# Editing a helical minibinder against a Sphingomonas head-tail connector protein

A tryptophan, set among leucines in a helix near the C-terminus, is the most distinctive residue of this largely helical site on a head-tail connector protein from an unclassified Sphingomonas. All structures and binding effects described here were computed, not observed.

Target sequence: MLTVDQKRIILGENATTSDADVQLAYDLYRESLRNHVGADAGPDVYDTLDRLAAAAQRAVRNEVGWDVPAGDLDRPVIDTAASLLVGLWFANREAVAVGTQKAELPLSVTWLLMPIKKWVC

Starting binder sequence: SERKEVISYLLRTVKKDYEFYGSLLKKADNDGGGNPIIVKILKSHIESLERLIKRLEKLQKED

The 63-residue starting binder could not be placed reliably on the target. Each candidate was made from the best design so far, called the template, and compared with it. Edits always refer to binder residues.

## 1. F20Y/I41E

F20Y/I41E was predicted to be deleterious. It added a hydroxyl to an aromatic ring in helix 1 and replaced a hydrophobic side chain in helix 2 with an acid. Neither this candidate nor the template had a dependable pose, so contacts could not explain the result.

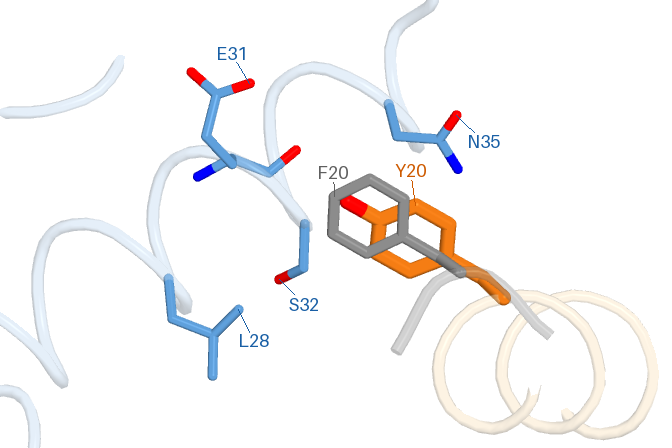
F20Y near target L28, E31, S32 and N35, with the old side chain in gray, the new one in orange and target residues in blue. Each close-up shows one of several predicted models, with close polar atoms joined by dashes; some don't hold up in repeat predictions, and the text doesn't count them.

## 2. S48G

With S48G, predicted binding was improved, and the candidate became the template. The binder now had a defined position, in which G48 of helix 2 grazed target P76. Removing the serine side chain may have let the helix approach the proline, although there was no reliable earlier pose for comparison.

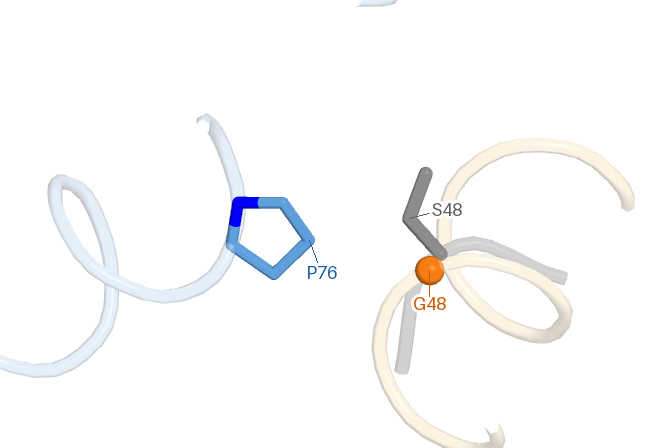
S48G beside target P76.

## 3. T13V

T13V was predicted to be neutral and was not kept. In helix 1, threonine lay against target L84, while valine reached both L84 and H36. The two side chains have nearly the same branched shape, which may be why exchanging a hydroxyl for a methyl mattered little.

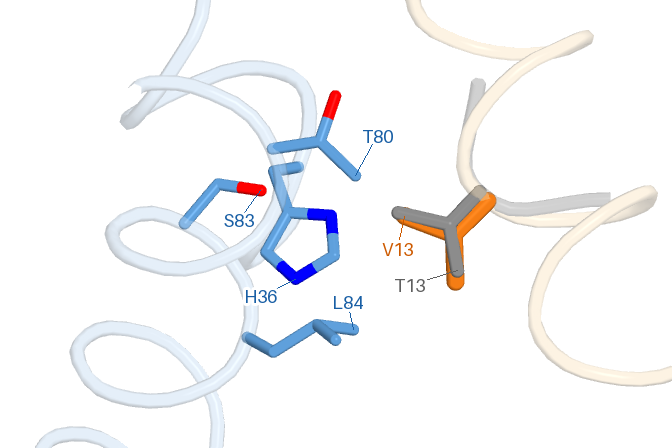
T13V with target H36, T80, S83 and L84.

## 4. R3N/Y9P

The R3N/Y9P candidate scored below the template. Position 3 skimmed target W111 with either side chain. Y9 had rested on target L84 and S108, whereas proline made no lasting contact. Binder E2 also lost target L107, though binder T13 gained H36. Proline lacks a backbone NH and could have distorted helix 1, but neither edit was tested alone.

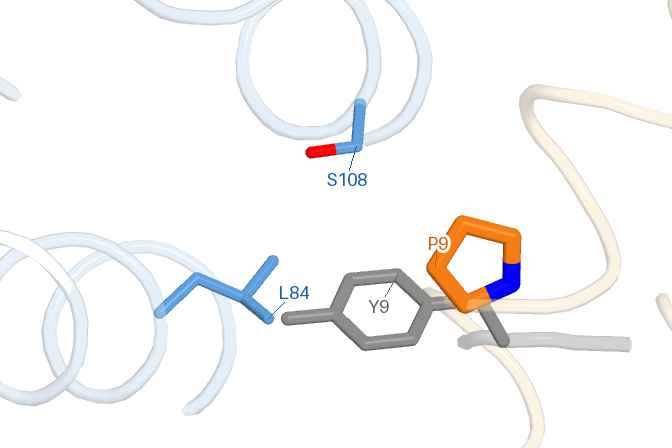
Y9P with target L84 and S108.

## 5. L49Y

Computed binding went up with L49Y, which was carried forward. The helix 2 leucine had only brushed target P76 and T80, but tyrosine settled against P76. Aromatic rings often stack well on proline, a plausible source of the gain. In helix 1, binder D17 also acquired a hydrogen bond to target S83.

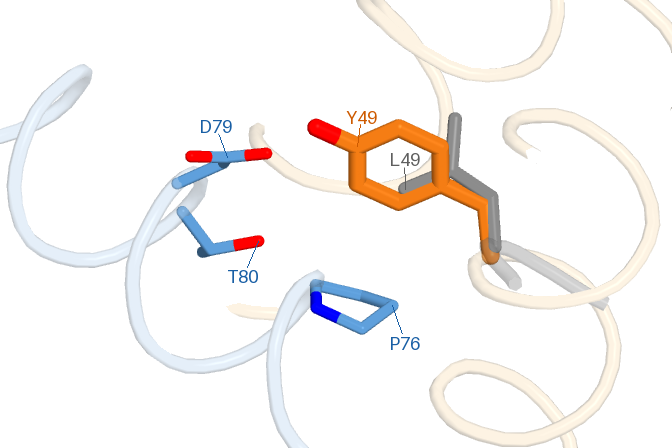
L49Y with target P76, D79 and T80.

## 6. V6I

V6I left predicted binding essentially unchanged, and the template stood. Valine in helix 1 already contacted target S108 and W111, and the longer isoleucine extended to L107 as well. The added carbon suited these hydrophobic neighbors but brought no clear benefit by itself.

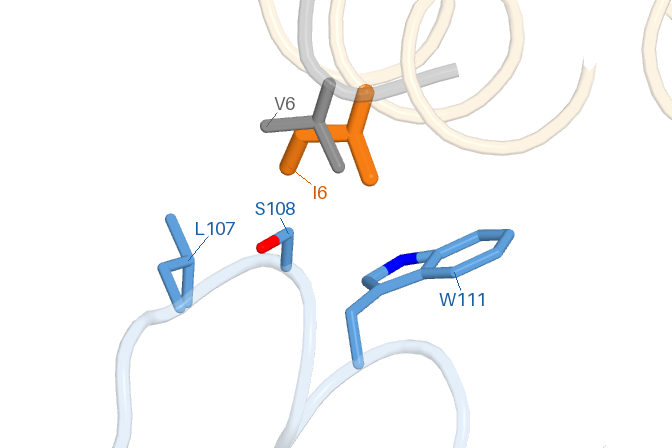
V6I with target L107, S108 and W111.

## 7. V6I/L10I

The pair V6I/L10I was predicted to bind better, and both edits entered the template. I6 again added target L107. One turn along helix 1, I10 met the same target residues as leucine had: S108, W111 and L112. Since V6I alone was neutral, the gain appeared to require L10I, by itself or together with I6. Branching closer to the backbone may have fitted the surface around the tryptophan more snugly.

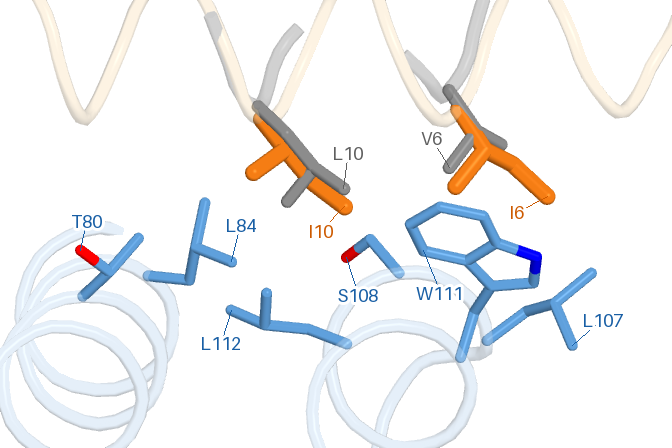
V6I/L10I with target T80, L84, L107, S108, W111 and L112.

## 8. R55F

R55F reduced predicted binding and was dropped. The arginine, late in helix 2, had made glancing contact with target V77, and phenylalanine found no consistent partner. The edit probably traded a soluble, helix-favoring residue for a hydrophobic ring with nothing to bury against.

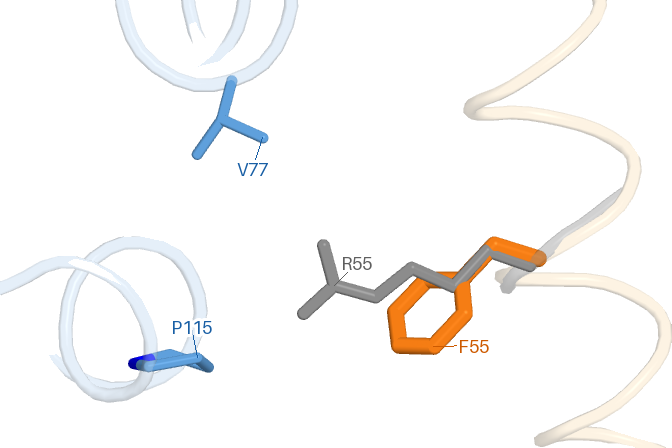
R55F with target V77 and P115.

## 9. E2I/L52M

E2I/L52M scored far below the template. At the start of helix 1, isoleucine kept only a marginal hold on target L107, against which glutamate had packed. In helix 2, M52 retained the leucine's contacts with target P76 and V77 and added T80, while binder L42 lost target L28. That distant change suggested a shift of the binder, which could not be assigned to either edit.

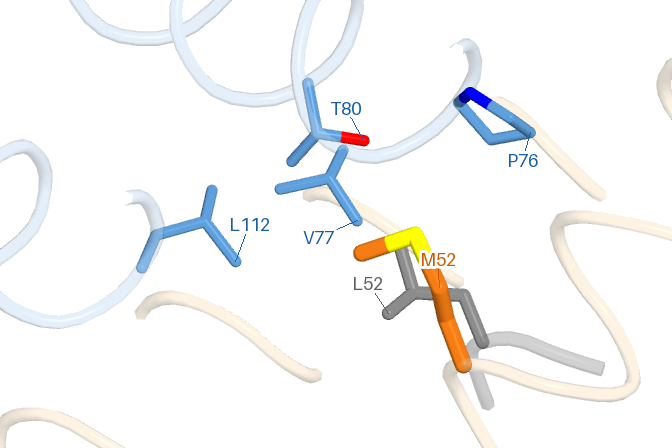
L52M with target P76, V77, T80 and L112.

## 10. F20Y

On its own, F20Y was predicted to be strongly deleterious. Both rings lay against target E31, S32 and N35, but the candidate lost the hydrogen bond from binder D17 to target S83, along with the packing of binder E2 on L107 and binder L42 on L28. Accommodating the hydroxyl may have displaced the binder enough to loosen these other contacts.

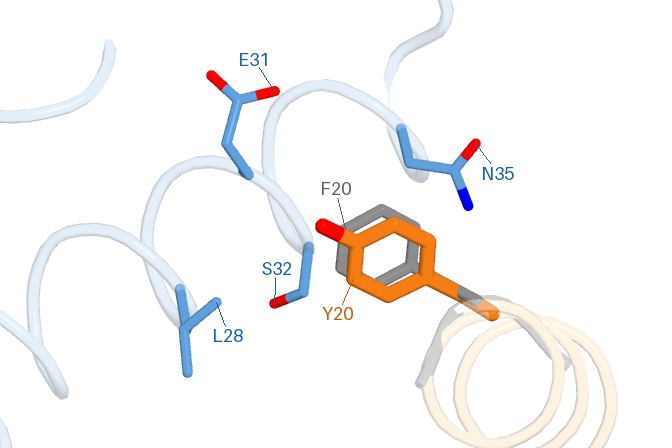
F20Y with target L28, E31, S32 and N35.

## 11. I41V

Computed binding fell sharply with I41V. The helix 2 isoleucine had spanned target L24, A25 and L28, whereas valine, one carbon shorter, no longer reached L24. This hydrophobic patch seemed to need the full length of the side chain.

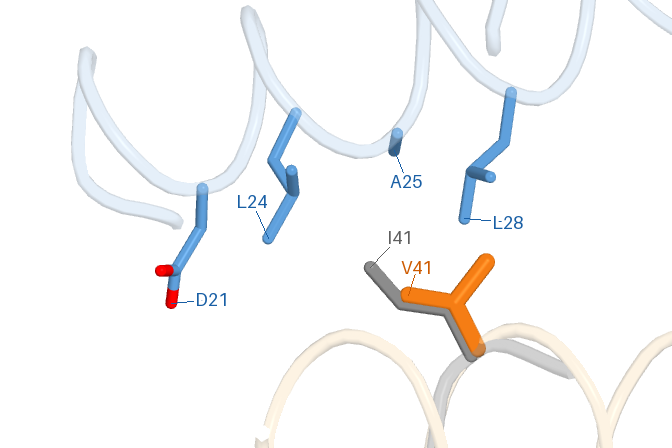
I41V with target D21, L24, A25 and L28.

## 12. Y9E/D17N

Y9E/D17N was predicted to be beneficial and became the template. E9 stayed against target L84 but gave up the tyrosine's contact with S108. N17 preserved the hydrogen bond to target S83, and binder K16 gained one to the backbone of target N35. A neutral amide may be easier to bury than a carboxylate, but the contributions of the two helix 1 edits were not separated.

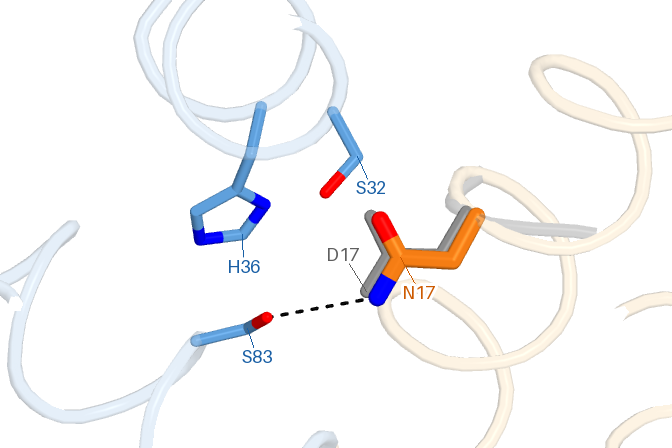
D17N with target S32, H36 and S83.

## 13. I38L/H45I

The I38L/H45I candidate was predicted to bind much worse. In helix 2, L38 covered target L24 and L28 just as isoleucine had. H45 had lightly touched target D79, while I45 had no persistent partner, and binder K16 gained packing against target N35. A hydrophobic residue may be a poor neighbor for the aspartate, though this candidate alone could not distinguish the edits.

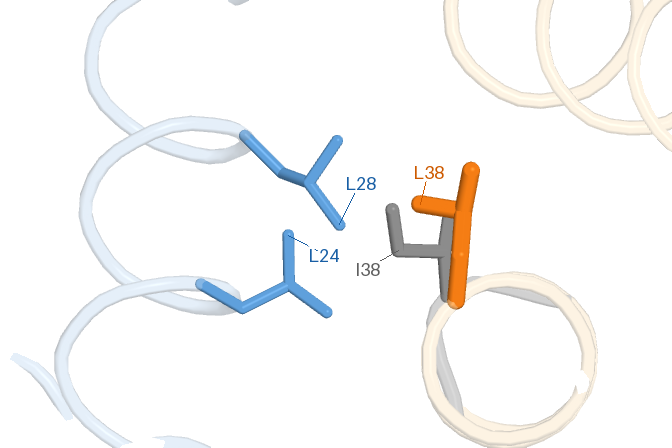
I38L with target L24 and L28.

## 14. I6L/F20Y

Predicted binding was greatly reduced by I6L/F20Y. Both helix 1 positions kept their target partners: L107, S108 and W111 for L6, and E31, S32 and N35 for Y20. However, binder E9 lost target L84, and binder I37 and I41 both lost L24, although K16 gained packing on N35. The pattern resembled the earlier disruption by F20Y alone, so the tyrosine was the likelier cause, and the effect of I6L remained unresolved.

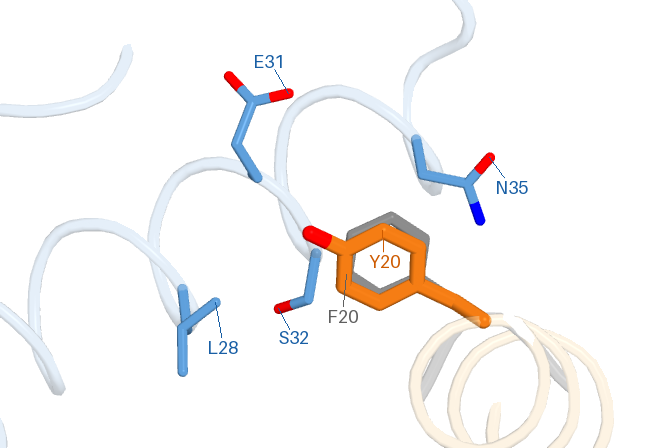
F20Y with target L28, E31, S32 and N35.

## 15. I38L

I38L alone was predicted to be neutral and was not adopted. Either isomer covered target L24 and L28, and binder K16 again picked up packing on target N35. This tolerance pointed to H45I, alone or in combination, as the source of the large loss in candidate 13.

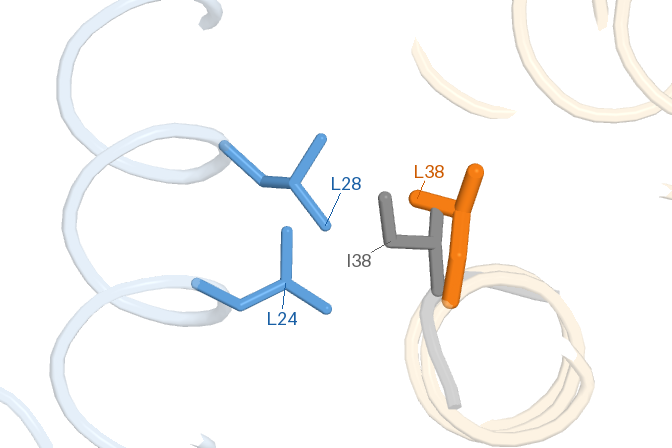
I38L with target L24 and L28.

## 16. E9Y/I41K

With E9Y/I41K, computed binding went down steeply. The restored Y9 contacted target L84 and S108. K41 formed a salt bridge with target E13 but abandoned L24, A25 and L28. Binder I37 and L42 also lost target L24 and L28, respectively, while K16 gained packing on N35. The edits were not separated, but the sensitivity to I41V suggested that an ion pair could not replace the hydrophobic packing.

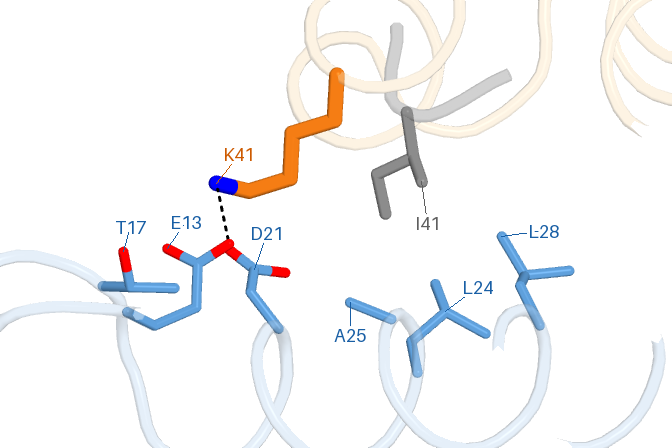
I41K with target E13, T17, D21, L24, A25 and L28.

## The best design

Candidate 12 was the best overall, carrying V6I/Y9E/L10I/D17N/S48G/L49Y. It was predicted to bind far better than the starting design, and its interface was modelled with confidence.

Final binder sequence: SERKEIISEILRTVKKNYEFYGSLLKKADNDGGGNPIIVKILKSHIEGYERLIKRLEKLQKED

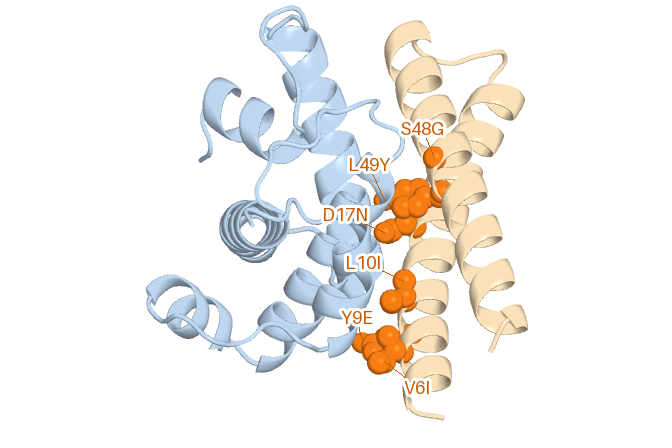
The final complex, with the target in pale blue, the binder in pale orange and side chains that differ from the start as orange spheres.

## What the predictions favored

On helix 1, the predictions favored branched hydrophobic residues around target W111, supplied by binder I6, I7 and I10. Binder E9, T13 and V14 covered the surface at target L84 and T80, with valine tolerated at position 13. Polar groups served the next stretch: binder K16 hydrogen-bonded to the backbone of target N35 and H36, N17 to S83, and Y21 to S32. Position 20 favored phenylalanine against target E31, S32 and N35.

On helix 2, binder I37, I38, I41 and L42 covered the hydrophobic patch formed by target L24, A25 and L28. Position 38 accepted leucine, whereas isoleucine was the best residue tried at position 41. Around target P76 and V77, the favored arrangement was glycine at binder position 48, tyrosine at 49 and leucine at 52.

The predictions argued against tyrosine at position 20, a shorter side chain at 41 and phenylalanine at 55. On the weaker evidence of paired edits, they also disfavored a charge at 41, proline at 9, isoleucine at 45 and the E2I/L52M combination.